Student: The target is the TetR-like C-terminal domain-containing protein from Staphylococcus delphini.

Target sequence: MARLNGLGLVWHLLYHVSLEISESVDNYAHSEAQRPFFYNMLTFMAENKKLFKNIMTTDTHVDIFGDLVKLVSRMMRDDAEQNEENNDPIIRQIREAEHPILMSDFYSSGLIEVLKRWLENDYQIDVEEMAATLEVIFKVESSENQ

Starting minibinder: NKLFDYIAEQFGIKDLPHYKYRDNPEVSKKLKAAGDDAANKLSKTDDKAEVSAIFADYKAKVDKIVEEAEAAEAQ

Computed backbone of the complex, before any changes:
């Protein structure tokens, strides 16, 4: 078996953390509280911001964010292809796009880059402001009709 | 875990100890303890040198757990 180094070590720890997150999210999903996905994810990351910063920033000499862009992009495309009931505006745009990969890469690159900079404290904004901004970006509704 | 399956297929990381030993309770318990310890320490520090030391310690623990598991399989 190959010994862990560099990128493999970072992914191994992220996998461990993701198991803890998945268990926590499952417990929350069985509660009566219903909150948007971005808000729940960002709240968990904010409650563990130092952990995520230390795992995912440049101090590890491993650029995990490029790998995350590719992962999220593929997940968006798969959801667009396999879940016709998902009417999220971004997923619909990917589904209907002439170039779905370009579209999903655009959205995933933007999301991952702003999350990275937020974790690095470049924006110095809290979870509520971050979530509100992401909601505007990913749930764009035209105000032209008002 | 749907997310991990996707990562494993996308990046070819099925050799990760957590995945390989997922059905071995003794090894999984040790790997979980190592991960919990690393995560707990990483959640408490702003010192870049300490982060590097925590990752080095995590690697050493995981490598030892894997070596012991491989030795047990050879018996």
């Amino acid at each position: 078996m190959a010994r862990l180094n560099g990128l493999g070590l970072v992914w191994h720890l992220l996998y461990h953390v993701s198991l803890e997150i998945s268990e926590s999210v499952d417990n929350y999903a069985h509660s009566e509280a219903q909150r948007p996905f971005f808000y729940n994810m960002l709240t968990f990351m904010a409650e563990n911001k130092k952990l995520f910063k230390n795992i995912m920033t440049t101090d590890t000499h491993v650029d995990i964010f490029g790998d995350l862009v590719k992962l999220v992009s593929r997940m968006m495309r798969d959801d667009a292809e396999q879940n016709e009931e998902n009417n999220d505006p971004i997923i619909r745009q990917i589904r209907e796009a002439e170039h779905p990969i370009l579209m999903s890469d655009f959205y995933s690159s933007g999301l991952i880059e702003v999350l990275k900079r937020w974790l690095e404290n470049d924006y110095q904004i809290d979870v509520e402001e971050m979530a509100a901004t992401l909601e505007v970006i990913f749930k764009v509704e035209s105000s032209e009709n008002q | 875990n749907k997310l991990f399956d996707y990562i494993a297929e996308q990046f070819g990381i099925k050799d990760l100890p957590h995945y390989k030993y997922r059905d071995n309770p003794e090894v999984s318990k040790k790997l979980k303890a190592a991960g919990d310890d690393a995560a707990n320490k990483l959640s408490k520090t702003d010192d870049k040198a300490e982060v590097s030391a925590i990752f080095a310690d995590y690697k050493a623990k995981v490598d030892k757990i894997v070596e012991e598991a491989e030795a047990a399989e050879a018996q």

All structures and binding effects here are computed predictions, not measurements.

Is the binder mutant F4W/Y6E/F11L/F55V favourable or unfavourable for binding?

Tutor: Unfavourable, by prediction, so the starting design remains our reference, the best so far. In binder helix 1, Y6 lies against target L71, R74 and M75 and hydrogen-bonds to D78, whereas E6 just puts a negative charge beside that aspartate. The smaller L11 and V55 also reach less of the target, while W4 still meets target Y15. Lost packing and charge repulsion are plausible causes.

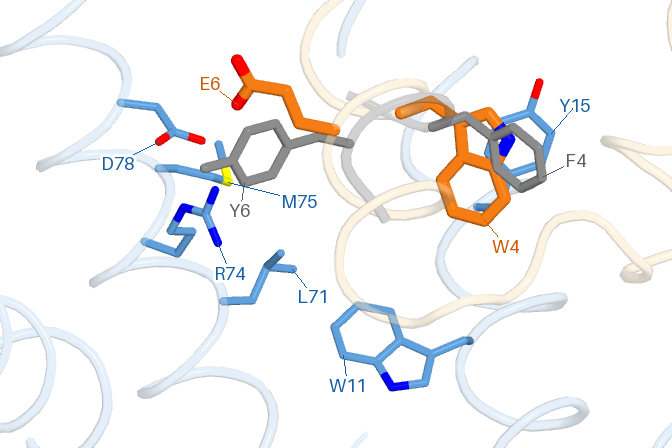
Y6E and F4W near target Y15, L71 and D78, with old side chains gray, new ones orange and target residues blue. Dashes in these pictures mark polar contacts in a single prediction; the text goes by what most predictions agree on, which may be fewer bonds.

Student: Is K20I/K32Q/L42P bad news for binding?

Tutor: Yes, predicted binding suffers badly, and no reliable bound arrangement emerges. Binder L42, in helix 3, rests on target L51 and N54 and bonds to N54 through its backbone. Proline may distort that helix, though the other mutations could contribute.

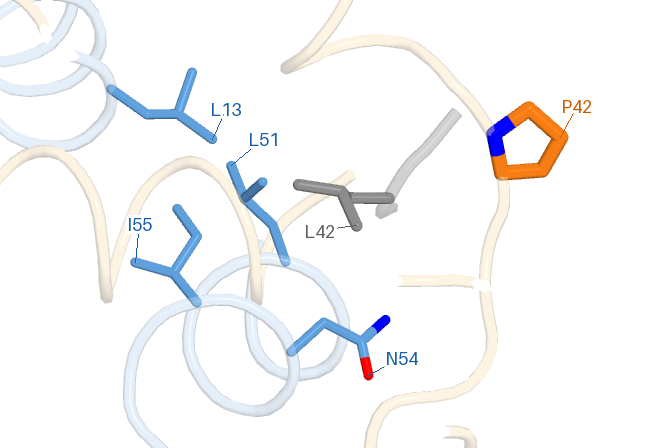
L42P laid onto the reference pose, beside target L13, L51, N54 and I55.

Student: Is binding enhanced by F4W alone?

Tutor: Yes, enhanced in the prediction, and this becomes the reference. Binder F4 contacts target Y15, and the larger tryptophan reaches target W11 as well, which probably explains the gain. A useful mutation was therefore hidden in the first mutant.

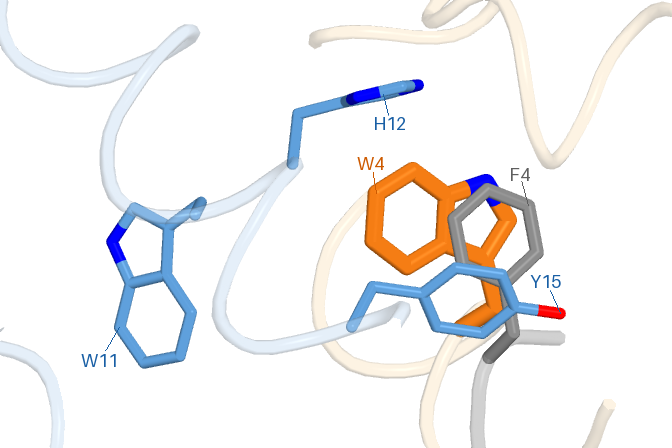
F4W beside target W11, H12 and Y15.

Student: If we swap in K2F/I7L/D46Y, does the binder hold on any differently?

Tutor: Yes, it is predicted to lose much of its hold, with no dependable placement. In the reference, binder I7 sits against target W11 and L71, loop residue D46 forms a salt bridge with target K50, and K2 only grazes the target. Tyrosine cannot keep that bridge and leucine may fit differently, but their effects aren't separated.

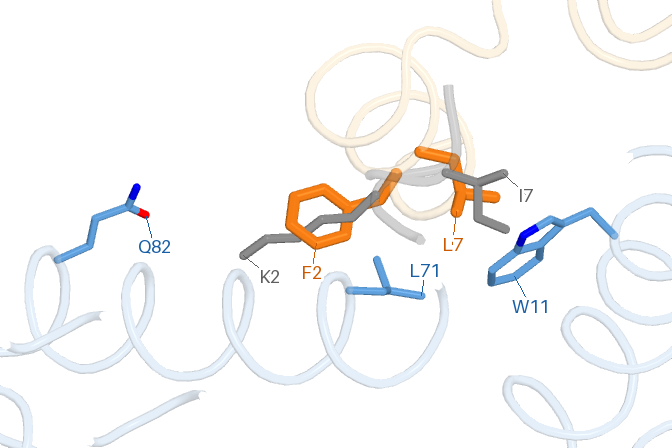
I7L and K2F with target W11, L71 and Q82.

Student: Does K32Y/D36S/V51Y sacrifice binding strength?

Tutor: Yes, a great deal of predicted strength goes, and the complex cannot be modelled with confidence. Binder D36 hydrogen-bonds to target H16, K32 is peripheral, and V51 in helix 4 lies against target N54. A bulky tyrosine might not fit there, but that is conjecture.

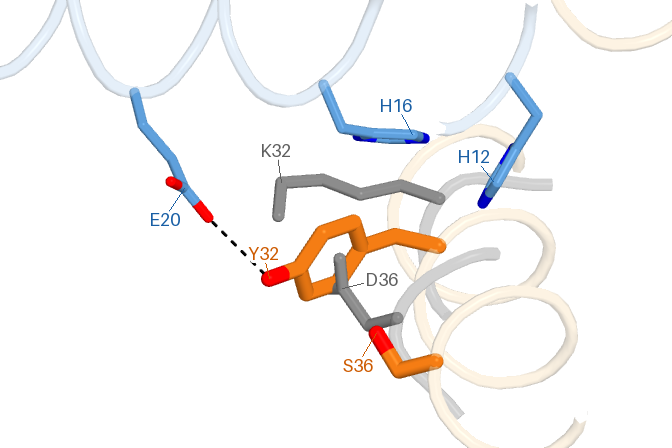
K32Y and D36S with target H12, H16 and E20.

Student: Is S43D/T45K/E67M favourable or unfavourable?

Tutor: Unfavourable, as computed. Binder D43 gains a hydrogen bond to the backbone of target L51, K45 keeps the backbone bond to target N54, and M67 makes no lasting contact. Packing on target M1 and R3 is lost elsewhere, perhaps outweighing the gain.

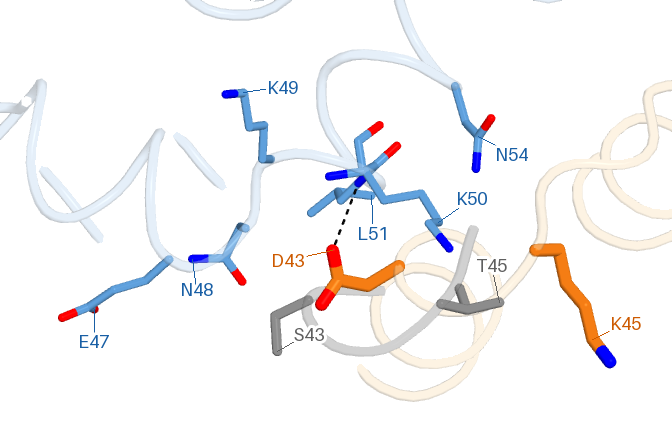
S43D and T45K near target K50, L51 and N54.

Student: Is binding enhanced by Q10E/H18L/D36S?

Tutor: Yes, predicted binding is enhanced, and these mutations join F4W in the reference. Binder E10 forms a salt bridge with target R74. In helix 2, L18 keeps the histidine's contacts with target H12, Y15 and H16 and adds L19. Binder S36 replaces a like-charge encounter with target E20 by a hydrogen bond. Any of these could help, and D36S is evidently tolerable in this company.

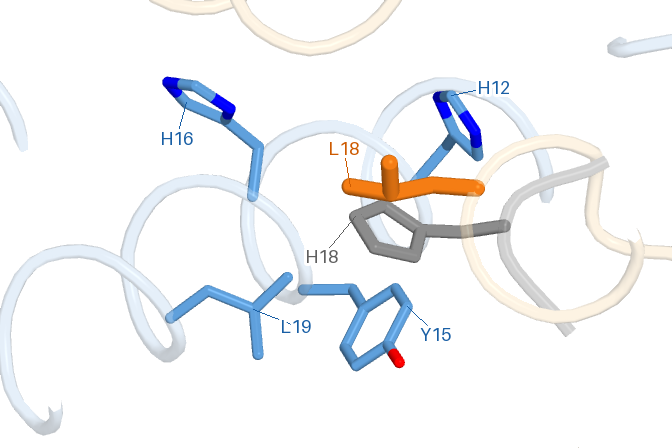
H18L among target H12, Y15, H16 and L19.

Student: With W4E/I7A/Y19K/D63K swapped in, does the binder hold on differently?

Tutor: Yes, its modelled hold weakens. Binder W4 spans target W11, L14, Y15 and S18, but E4 retains only Y15. Binder A7 no longer reaches target L71, K19 gives up target Y15, and K63 finds no partner. Stripping nonpolar surface from this patch probably costs the most.

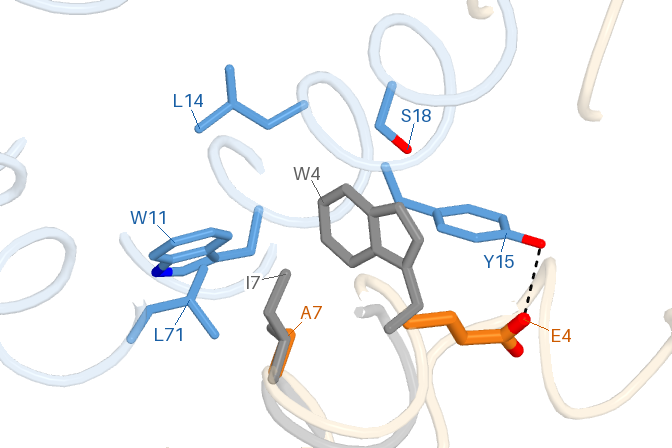
W4E and I7A with target W11, L14, Y15, S18 and L71.

Student: Does N1S/W4Q/F11M/I13M sacrifice strength?

Tutor: No, predicted strength improves, making this the reference. Binder Q4 trades the tryptophan's broad packing for contact with target Y15 and L19, keeping a hydrogen bond to S18 and adding others to its backbone and to S22. Binder M11 retains target D67 and L71, loop residue M13 settles against target W11, and S1 brushes target S22. The new polar bonds may help, though no mutation is isolated.

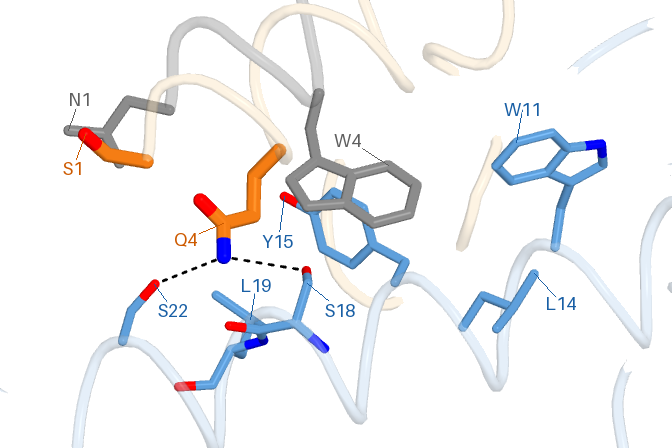
W4Q and N1S near target Y15, S18, L19 and S22.

Student: Would you call S43D/F55Y/Y58F/E70D favourable or unfavourable?

Tutor: Unfavourable, according to the prediction. In binder helix 4, F58 lacks the hydroxyl that bonds to target H12, and the shorter D70 loses the salt bridge to target R3. Binder Y55 exchanges target I55 for V10. The bonds D43 gains to the backbone of target K50 and L51 apparently don't compensate.

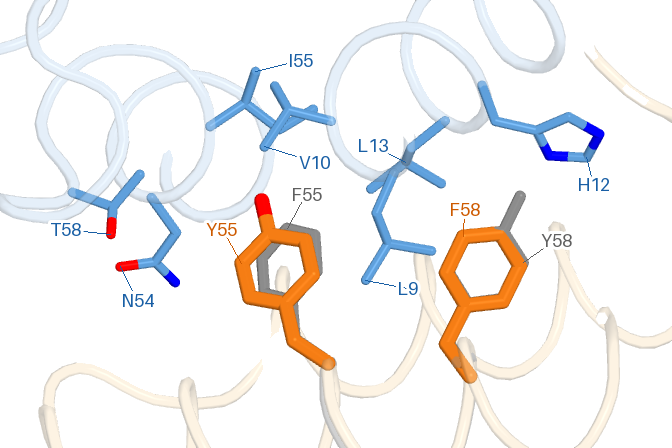
F55Y and Y58F with target L9, V10, H12, L13 and I55.

Student: Frankly, is M13Y/P17Q/L18N bad news?

Tutor: Yes, binding is expected to suffer. Binder Y13 loses target W11, and Q17 loses the proline's packing against target L4 and H12. Binder N18 touches only target H12, without the leucine's backbone bond. This stretch seems to need its close nonpolar fit.

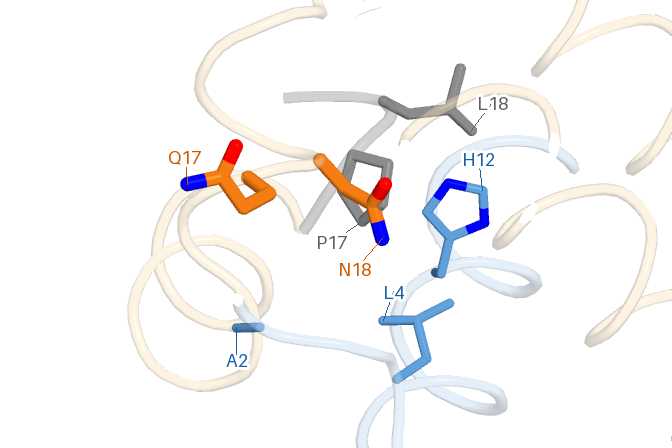
L18N and P17Q near target A2, L4 and H12, with the old binder laid onto the new pose.

Student: Does S43F enhance binding?

Tutor: No, predicted binding is diminished. Binder S43, in helix 3, hardly meets the target, while phenylalanine lies against target N48 and L51. The contacts don't explain the decline, but they show that extra contact needn't mean a better design.

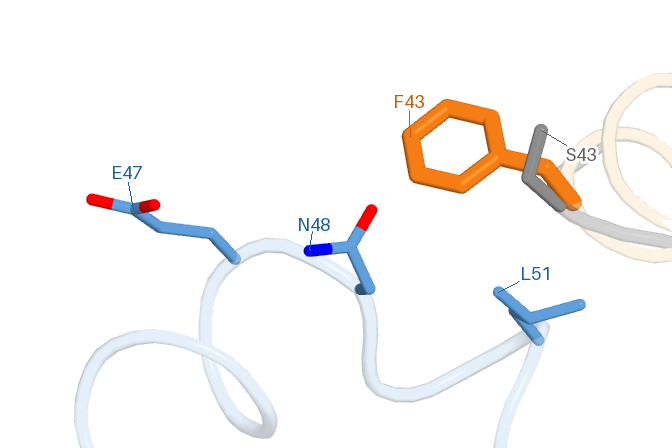
S43F beside target E47, N48 and L51.

Student: If we introduce L31V/S36V/A38L/V51A, does the hold change?

Tutor: Yes, the computed hold is far weaker. Binder V36 loses the serine's hydrogen bonds to target H16 and E20, and A51 scarcely reaches target N54 and T58. Binder V31 stays marginal and L38 gains target L13, but the whole binder shifts, and Q4 loses its bonds to target S18 and S22. Local changes seem able to unsettle distant contacts.

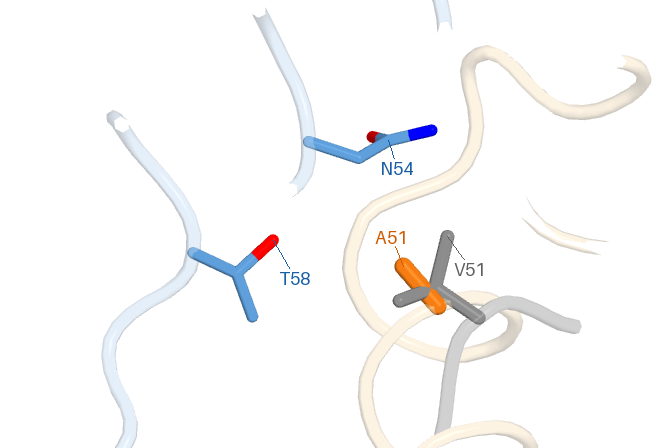
V51A with target N54 and T58.

Student: Is strength sacrificed with K32R/F55K/D63N?

Tutor: No, it is predicted to improve, and this becomes the reference. Binder F55 offers only nonpolar packing. Lysine keeps target L13 and I55 along its chain while adding hydrogen bonds to target T58 and the backbone of N54 and I55, plus a salt bridge to D59. Binder R32 keeps the bridge to target E23 and adds L19, and N63 bonds to the backbone of target L4. Together these presumably outweigh lost packing on target L51 and a lost bond to H16.

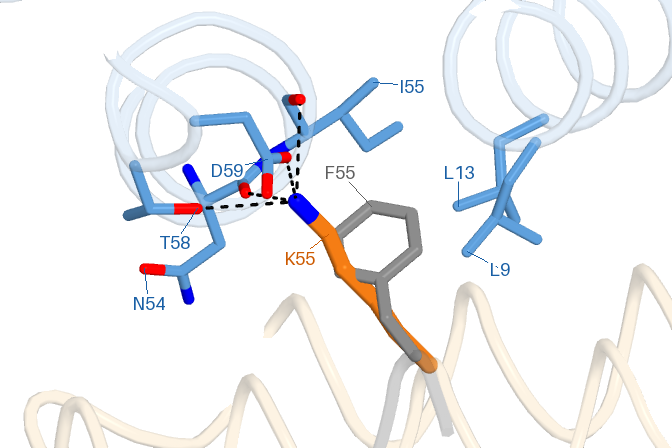
F55K among target L13, N54, I55, T58 and D59.

Student: Is Y19K/R32D/S36E favourable or unfavourable?

Tutor: Unfavourable in the model. Binder K19 loses target Y15, and D32 cannot pair with target E23 as arginine does. Binder E36 keeps its backbone bond to target H16, but adding acids near target E20 and E23 is probably a poor match.

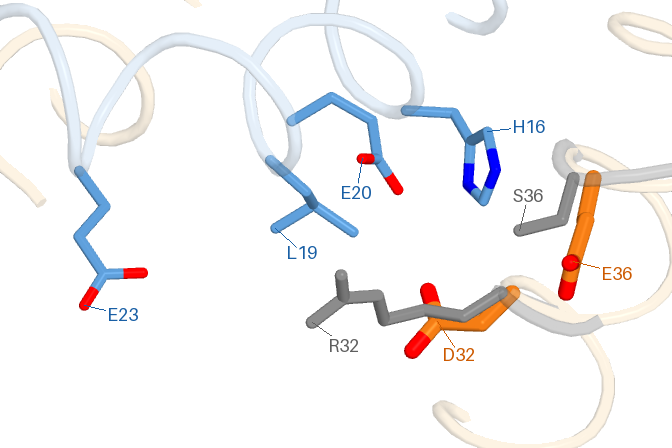
R32D and S36E with target H16, L19, E20 and E23.

Student: Is Q4Y bad news for binding?

Tutor: No, the predicted news is neutral, and the reference keeps Q4. Tyrosine lies against target Y15, S18 and L19 and bonds to S18 through its own backbone, but lacks the bond to S22. Packing may be standing in for hydrogen bonding.

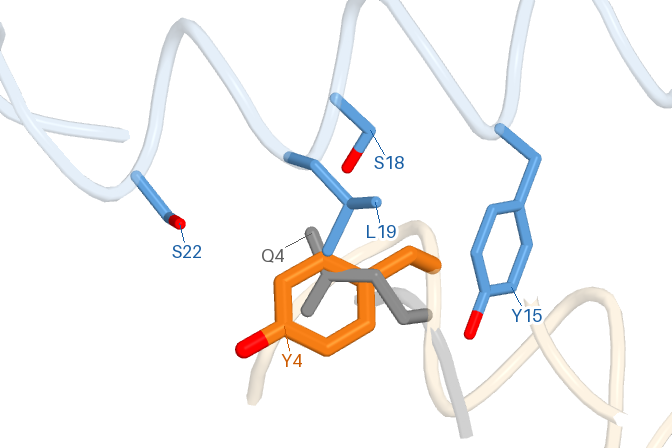
Q4Y beside target Y15, S18, L19 and S22.

Student: Is binding enhanced by R32E/Y58F/A74E?

Tutor: No, it is diminished in the prediction. Binder E32 loses target L19 and the bridge to E23, F58 still packs but cannot hydrogen-bond to target H12, and E74 makes no stable contact. Both losses echo earlier mutants, although neither is tested alone.

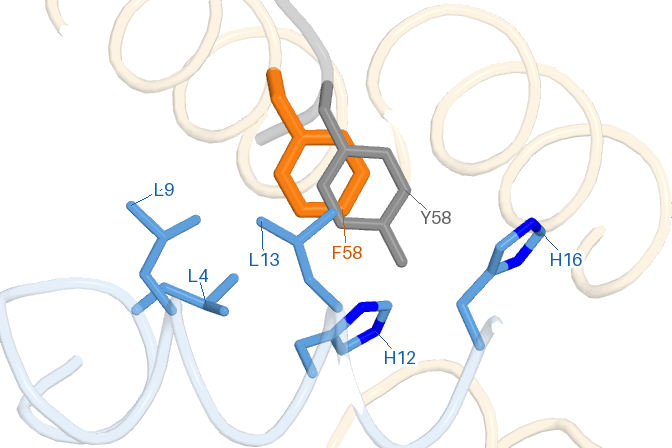
Y58F with target L9, H12 and L13.

Student: If we swap in just P17Q, does the binder hold on any differently?

Tutor: Yes, its predicted hold drops sharply. Binder Q17 still touches target H12 and even gains a backbone bond to it, but neighbouring L18 loses both its bond and its packing there. Proline may shape the start of helix 2 so that L18 sits well.

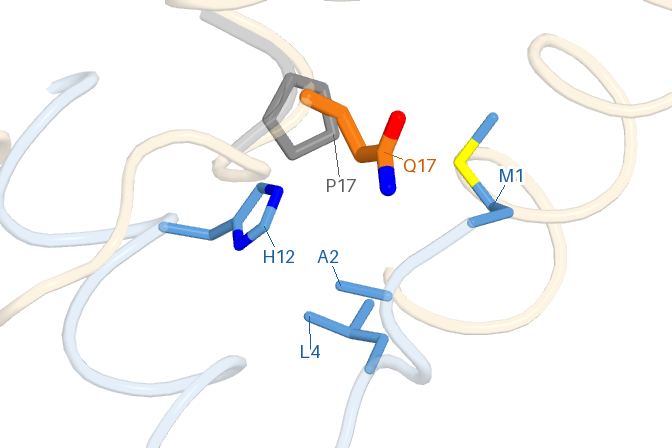
P17Q near target M1, A2, L4 and H12.

Student: Which design is best overall?

Tutor: The reference carrying N1S/F4Q/Q10E/F11M/I13M/H18L/K32R/D36S/F55K/D63N. It is predicted to bind far better than the start, with a confidently modelled interface.

Its sequence: SKLQDYIAEEMGMKDLPLYKYRDNPEVSKKLRAAGSDAANKLSKTDDKAEVSAIKADYKAKVNKIVEEAEAAEAQ

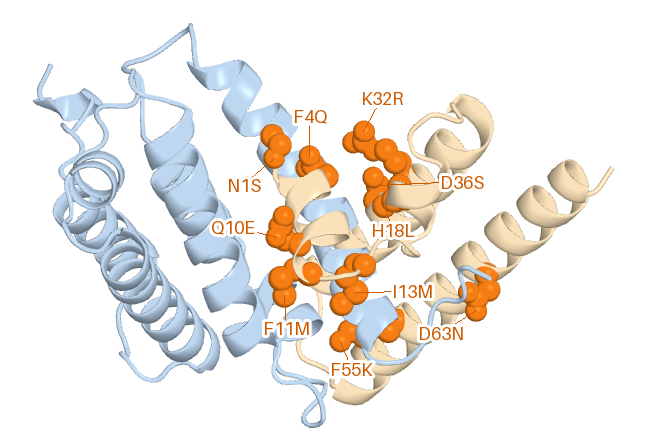
The final complex, with the target pale blue, the binder pale orange and side chains that differ from the start as orange spheres.

Student: So what does this target want from a binder?

Tutor: The predictions favour nonpolar cover over target W11, Y15, L19 and L71, supplied by binder Y6, I7, M11, M13, L18 and Y19. Binder position 4 accepts either a large aromatic or a glutamine that bonds to target S18 and S22. Around target H12, they favour binder P17, L18 and the hydroxyl-bearing Y58.

They also favour polar partners matched to the target's acids: binder R32 for target E23, a small serine at 36 near target H16 and E20, and K55, which both packs and reaches target D59. Binder L42 and V51 are worth keeping against target N54.

They disfavour acids at binder positions 6 and 32, shrinking the packing residues, proline within helix 3, aspartate or phenylalanine at 43, and glutamine at 17. Only positions 4, 17 and 43 are mutated alone, so the other preferences are inferred from combinations.